The target was a bacterial protein containing a bifunctional deaminase-reductase C-terminal domain: MGKVITHMTMSLDGFIADPNDDVGELFAWYDAGATAVPSANEDIGFHVDDADADMLAELTGNAGALVSGRRLFDVADGWGDNHPVGAPVVVVTHQPPPDAATRWPTTTFVDDVGTAISRARQMAGDRDVIIASPTIIQQALDLELVDEICVSLVPVLFGDGIRYFGPLANGHQLLDDPDRGTRAPGDTPALRHRRQNR

The starting design was an 88-residue minibinder: HNSLHVRFDMEELKKARRELFKKFGVKGAEDIDKEILKEIYEYLEKVAKEPGNGRRAFALFLAAAMLDGVEFDDPEELRRFREAFRSN

This is the structural model for those sequences.
């Protein structure tokens, strides 16, 4: 069975977007090199250096479905219903575009992350599901549906923004795994932040 | 342009968390005060400087940040970690 893999580009200080949900300098590497990334969509292409091209090939070479949030879908104009990776897309939104059946007939819209991942797994068969979009990734981590985390670390500092590893929406259930051999039971409430690090 | 790309399974990150917290004698992020955090930065830099340890150093960093919410937000310490990591 394929894996559920998250991928986002991240700043050195752990942000995947600034406070306005803008990715800014983080995506500069998609146009910073001479190597064309293979694309199923001739209207959408990227040019990266060779090491970045190798990573993308390893990440997407077994991709059978993609999961995206609504904002990424909107910014990309739905990839013209033909994502560059060549895999079907599931978009998480409570309000699908009213013209979705006309403009994006092969894109699947669902209203929660669990359903999105279940659908994507069915589409992918034995291949991998790749999750993009910060809030979708955070929800998938909260639901414990993620098998692997892929991070592209870019040498920039944002200082503030949306974290790849921010506090989980359901209050930290991932912070105390079953390995309890050296820890006292029952004293595991996660520290939400450290005041002395300001 | 020197992006770094790393991929970890969740069990690998949980193991890295366990190793880090055992080394500093802490049960979670709530036990990490300013002095311990400084020692963690120094340890991450030391691990990253050893040849072949870049992946392990990044796993320790991500495990603390991801699983426990440790805020690594000192720009100069992060820059040192990145340089040690890159030079391997």
């Amino acid at each position: 069975m394929g894996k559920v893999i998250t991928h986002m580009t991240m700043s050195l200080d752990g942000f995947i977007a600034d406070p306005n949900d803008d990715v800014g300098e983080l995506f500069a590497w998609y146009d910073a090199g001479a190597t064309a990334v293979p694309s199923a969509n001739e209207d959408i292409g990227f040019h990266v250096d060779d090491a970045d091209a190798d990573m993308l090939a390893e990440l997407t070479g077994n991709a059978g479905a993609l999961v995206s949030g609504r904002r990424l879908f909107d910014v990309a104009d739905g990839w013209g219903d033909n994502h560059p990776v060549g895999a079907p897309v599931v978009v998480v939104t409570h309000q699908p575009p009213p013209d979705a059946a006309t403009r994006w007939p092969t894109t699947t819209f669902v209203d929660d992350v669990g359903t999105a991942i279940s659908r994507a797994r069915q589409m992918a068969g034995d291949r991998d599901v790749i999750i993009a979009s910060p809030t979708i990734i955070q929800q998938a981590l909260d639901l414990e549906l993620v098998d692997e985390i892929c991070v592209s670390l870019v040498p920039v500092l944002f200082g503030d923004g949306i974290r790849y590893f921010g506090p989980l929406a359901n209050g930290h259930q991932l912070l105390d795994d079953p390995d309890r051999g050296t820890r006292a039971p029952g004293d595991t409430p996660a520290l939400r932040h450290r005041r002395q690090n300001r | 342009h020197n992006s770094l790309h790393v991929r970890f399974d969740m069990e690998e990150l949980k193991k890295a968390r366990r190793e880090l917290f055992k080394k500093f004698g802490v049960k979670g992020a709530e036990d990490i005060d300013k002095e311990i955090l400084k020692e963690i930065y120094e340890y991450l830099e030391k691990v990253a400087k050893e040849p072949g340890n870049g992946r392990r150093a990044f796993a320790l960093f991500l495990a603390a940040a991801m699983l426990d919410g440790v805020e690594f937000d000192d720009p100069e310490e992060l820059r040192r970690f990145r340089e040690a990591f890159r030079s391997n």

The site centred on a target strand, whose Ile149, Val151 and Leu153 formed backbone hydrogen bonds with binder Phe8, Val6 and Leu4. Alongside, binder His5 lay against target Trp29, and binder Arg7 formed a salt bridge with target Glu148. The binder's third and fourth helices covered a largely nonpolar surface that included target Leu12, Pro155 and Phe165. All structures and binding outcomes here were computed, not measured.

## Candidate 1: K34R

Lys34, in the binder's second helix, had no lasting contact with the target. With K34R, predicted binding stayed put. Arginine kept the charge and likewise found no partner, so the starting design remained the running best.

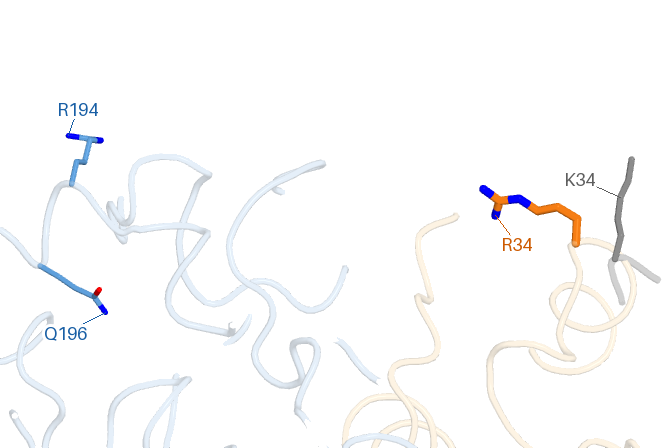
K34R, with the old side chain in gray, the new one in orange, and target Arg194 and Gln196 in blue. Here and below, any dashes link polar atoms that lie close in one sampled model; a bond that most other predictions lack is treated as absent in the text.

## Candidate 2: S3V

Ser3, just before the binder's strand, only grazed target Trp29, Asp52, Leu153 and Val154. The thing to know about S3V is that it strengthened the modelled interaction. Valine settled against target Trp29, Ser152 and Val154, probably because its branched hydrocarbon suited this patch better than a small hydroxyl. It was carried forward.

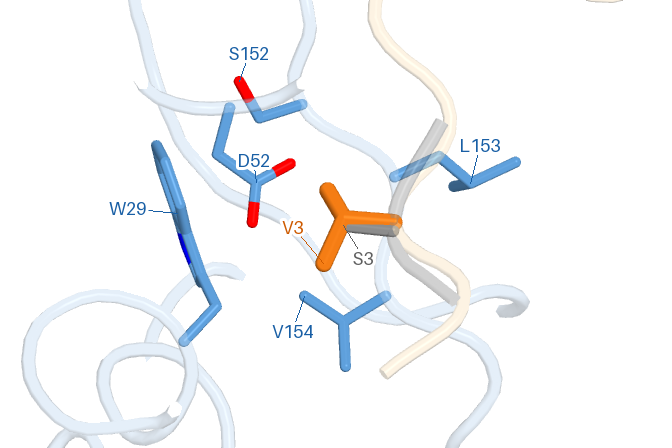
S3V beside target Trp29, Ser152 and Val154.

## Candidate 3: F85L

Phe85, in the binder's fourth helix, did not engage the target. Given F85L, the binder was expected to bind better, and this became the running best. Leucine made no lasting contact either. The pose moved, but the contacts did not explain the gain.

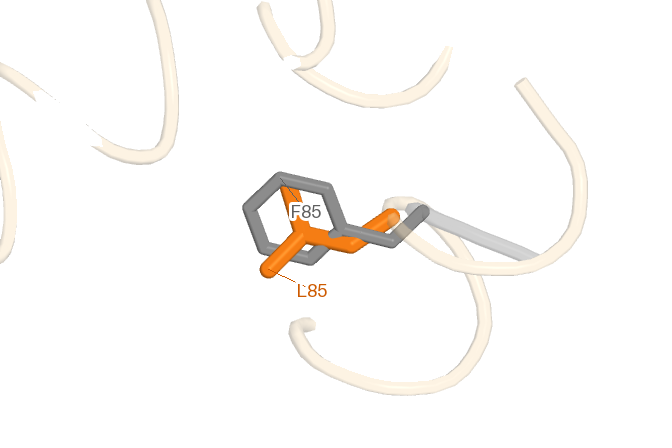
F85L, with the old binder overlaid on the new pose and no target residue nearby.

## Candidate 4: D31L

Binder Asp31 sat in a loop, without a regular target partner. When D31L was introduced, the predicted complex was about as tight as before. Leucine apparently found no surface to bury itself against, and it was not kept.

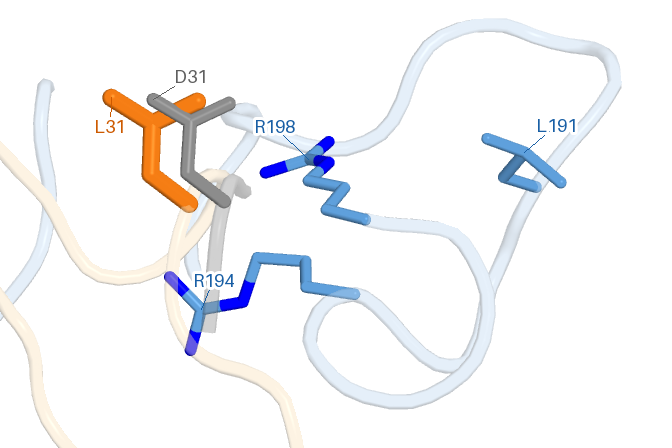
D31L with target Leu191, Arg194 and Arg198.

## Candidate 5: R7T and V70I

Arg7, on the binder's strand, paired with target Glu148 and rested on Cys150, while binder loop residue Val70 was unengaged. For the R7T and V70I variant, the modelled interface bound much the same. Thr7 lost the salt bridge but touched both target residues, and Ile70 touched none, suggesting that the charge pair was dispensable. Neither was retained.

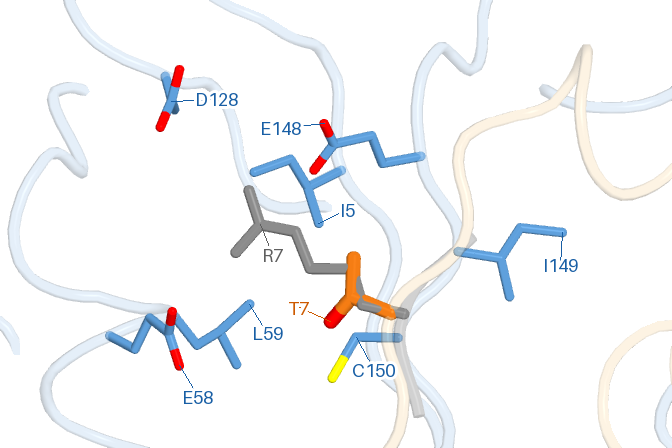
R7T beside target Glu148 and Cys150.

## Candidate 6: L78T

Leu78, in the binder's fourth helix, lay against target Leu12, Asp13 and Leu157. With L78T, predicted binding fell sharply. Threonine still reached both leucines but lost Asp13. Shorter and more polar, it probably could not reproduce leucine's fit, and Leu78 stayed.

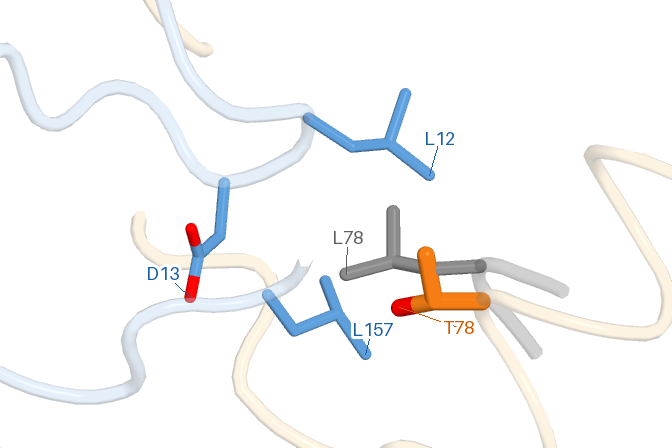
L78T beside target Leu12, Asp13 and Leu157.

## Candidate 7: L78E

L78E put an acid where binder Leu78 met those same target loop residues. The substitution greatly weakened the modelled interaction and was dropped. Glutamate lost both target leucines and sat close to target Asp13, likely adding charge repulsion to the loss of nonpolar packing.

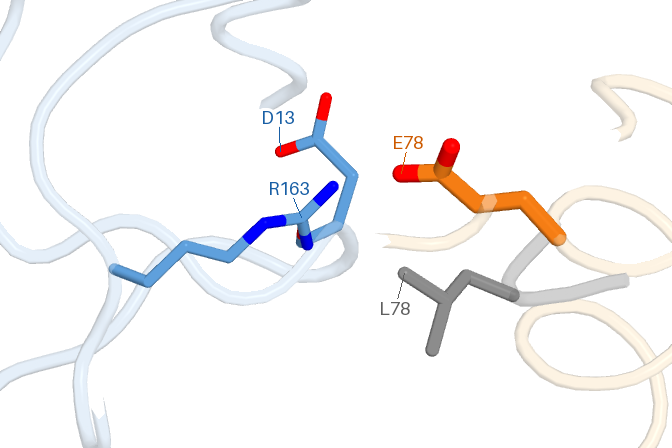
L78E near target Asp13 and Arg163, with the old binder overlaid on the new pose.

## Candidate 8: E30N

In the running best, loop residue Glu30 had no stable hold on the target. Given E30N, the binder was expected to bind worse, so Glu30 stayed. Asparagine had no partner either. Binder Pro75 slipped off target Leu157, but nothing local explained the decline.

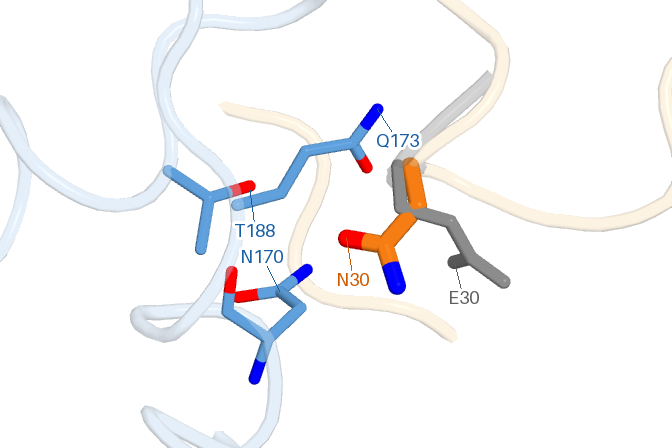
E30N with target Asn170, Gln173 and Thr188, the old binder overlaid on the new pose.

## Candidate 9: K14E and E39I

Lys14, in the binder's first helix, brushed target Glu144, while Glu39, in the second, was unengaged. When K14E and E39I were introduced, the computed complex was about as tight, and neither was kept. Neither new residue held the target, and gains and losses elsewhere may have cancelled.

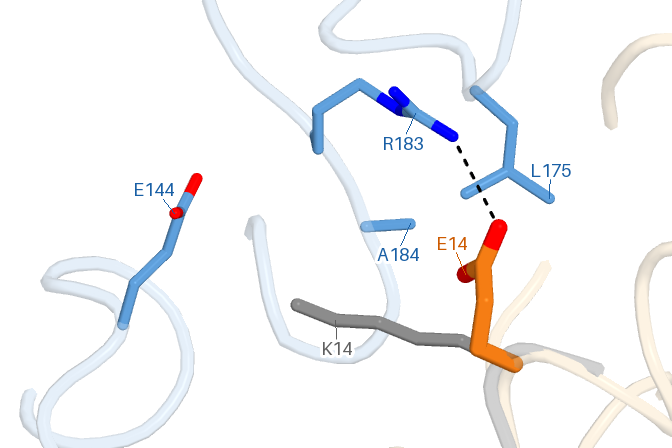
K14E with target Glu144, Leu175 and Arg183.

## Candidate 10: I36D

Ile36, in the binder's second helix, made no consistent target contact. For the I36D variant, predicted binding was essentially unchanged, and the running best stood. Aspartate also stayed off the interface, which may explain why such different chemistry was tolerated.

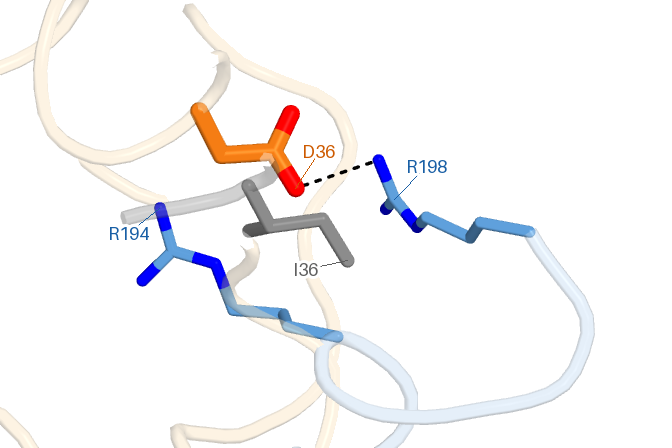
I36D with target Arg194 and Arg198.

## Candidate 11: E39D and F72G

Binder Glu39 had no target partner, and binder loop residue Phe72 only skimmed target Asp13. With E39D and F72G, predicted binding went down, and both were set aside. Neither replacement engaged the target. Trading a ring for flexible glycine may have loosened the loop, but the effects of the substitutions could not be separated.

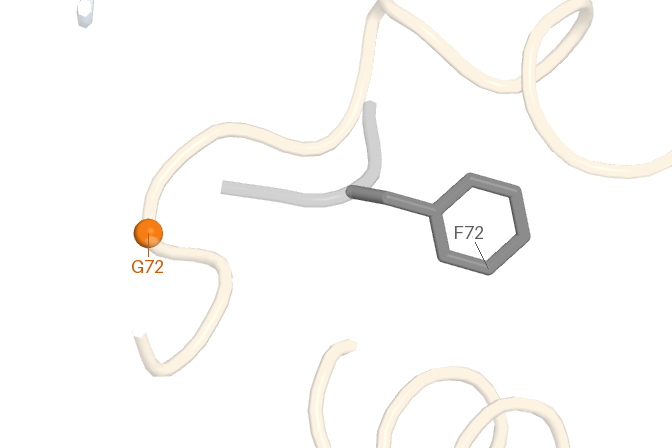
F72G, with the old binder overlaid on the new pose and no target residue nearby.

## Candidate 12: V6L and L78M

Binder Val6 paired through its backbone with target Val151, while binder Leu78 met target Leu12, Asp13 and Leu157. Together, V6L and L78M weakened the modelled interaction and were discarded. Leu6 preserved the backbone bond, but Met78 kept only target Leu12. A poorer fit there was plausible, although V6L could also have contributed.

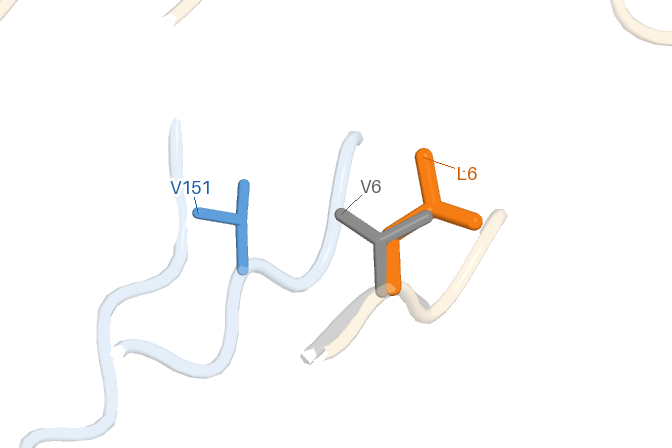
V6L beside target Val151.

## Candidate 13: L62I

Leu62, in the binder's third helix, rested on target Val151. Given L62I, the binder was expected to bind better, making a new running best. Isoleucine touched both Val151 and Phe165 of the target. Branching closer to the backbone probably matched this hydrophobic surface more closely.

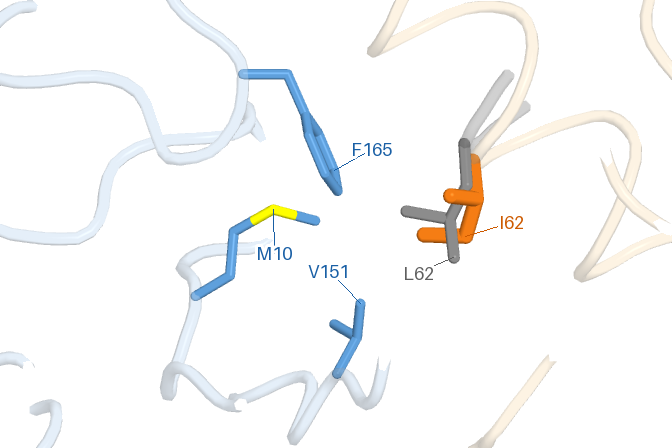
L62I beside target Met10, Val151 and Phe165.

## Candidate 14: H1S

His1, at the binder's tip, made glancing contact with target Trp29. When H1S was introduced, the predicted complex was about as tight, and the running best stood. Serine hydrogen-bonded to target Asp52 and made a backbone hydrogen bond to Asp49. Such bonds at a chain end may do little more than replace bonds to water.

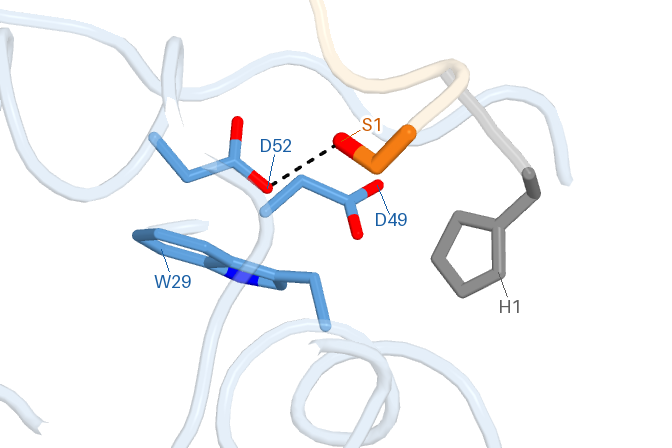
H1S near target Trp29, Asp49 and Asp52, with the old binder overlaid on the new pose.

## Candidate 15: L78Y

Binder Leu78 now lay against target Leu12 and Asp13. For the L78Y variant, the modelled interface bound far worse, so leucine stayed. Tyrosine retained only target Leu12, suggesting that a bulky, rigid ring could not copy leucine's fit either.

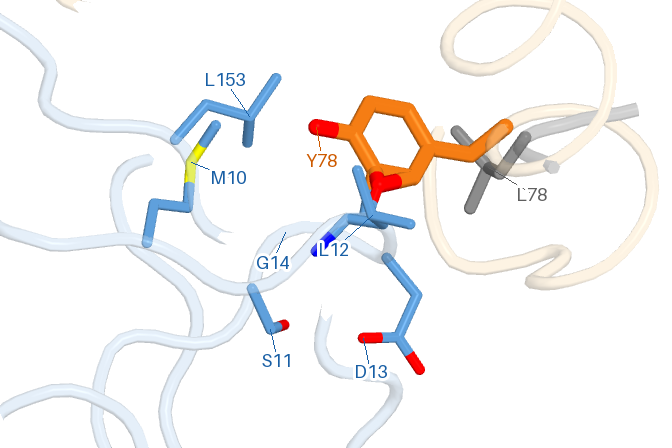
L78Y near target Leu12, Asp13 and Leu153, with the old binder overlaid on the new pose.

## Candidate 16: H1S and A63I

Binder His1 grazed target Trp29, and Ala63, in the binder's third helix, had no lasting target contact. With H1S and A63I, predicted binding rose sharply, and both were carried forward. Ser1 repeated its hydrogen bonds, while Ile63 covered target Val151 and Phe165, taking over the latter from binder Ile62. Since H1S alone had changed little, the added hydrophobic bulk at position 63 probably drove the gain.

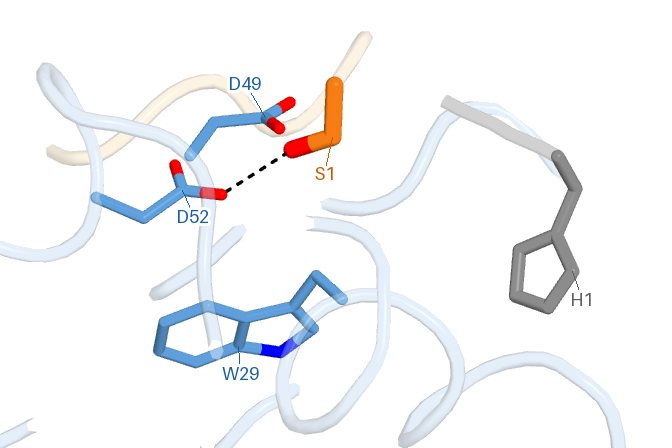
H1S near target Trp29, Asp49 and Asp52, with the old binder overlaid on the new pose.

## Candidate 17: R82E

Arg82, in the binder's fourth helix, leaned on target Pro155. R82E greatly weakened the predicted interaction and was not kept. Glutamate touched target Pro155 and Leu12, so lost local contact was no explanation. The reversed charge may have been unfavorable near the target loop bearing Asp13, and the shifted pose also cost packing along the binder's strand.

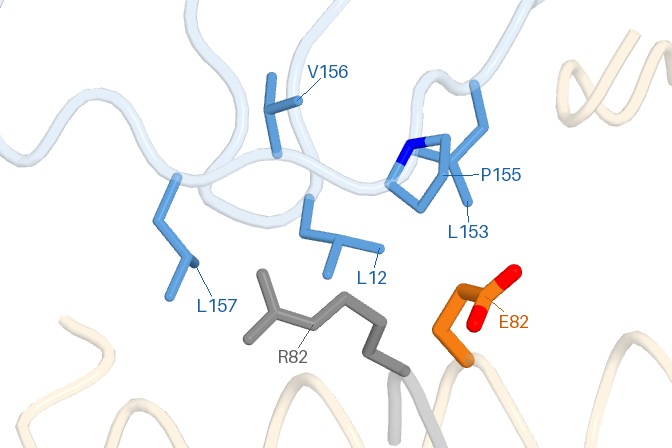
R82E beside target Leu12, Pro155 and Leu157.

## What the predictions favored

The best design combined H1S, S3V, L62I, A63I and F85L. Its interface was modelled with confidence, and it was predicted to bind far better than the start.

Its sequence was: SNVLHVRFDMEELKKARRELFKKFGVKGAEDIDKEILKEIYEYLEKVAKEPGNGRRAFALFIIAAMLDGVEFDDPEELRRFREALRSN

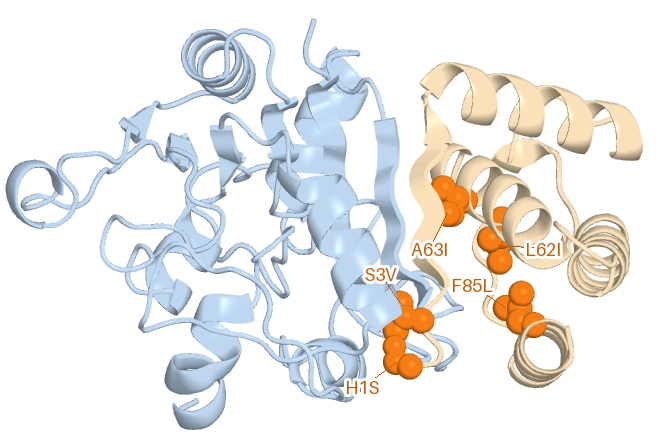
The final complex, with the target in pale blue, the binder in pale orange and the substituted side chains as orange spheres.

The favored designs kept backbone pairing between binder positions 4, 6 and 8 and the target strand, with well-fitted hydrophobic side chains around it. That meant valine at position 3 against target Trp29 and Val154, and isoleucines at 62 and 63, the latter covering target Val151 and Phe165. In the binder's fourth helix, the predictions favored leucine at 78, arginine at 82 and, for unclear reasons, leucine at 85.

They argued against smaller polar, acidic or aromatic replacements at binder position 78, and against glutamate at 82. E30N, V6L with L78M, and E39D with F72G were also disfavored. The other changes away from the interface, and extra hydrogen bonds at the tip alone, offered little predicted benefit.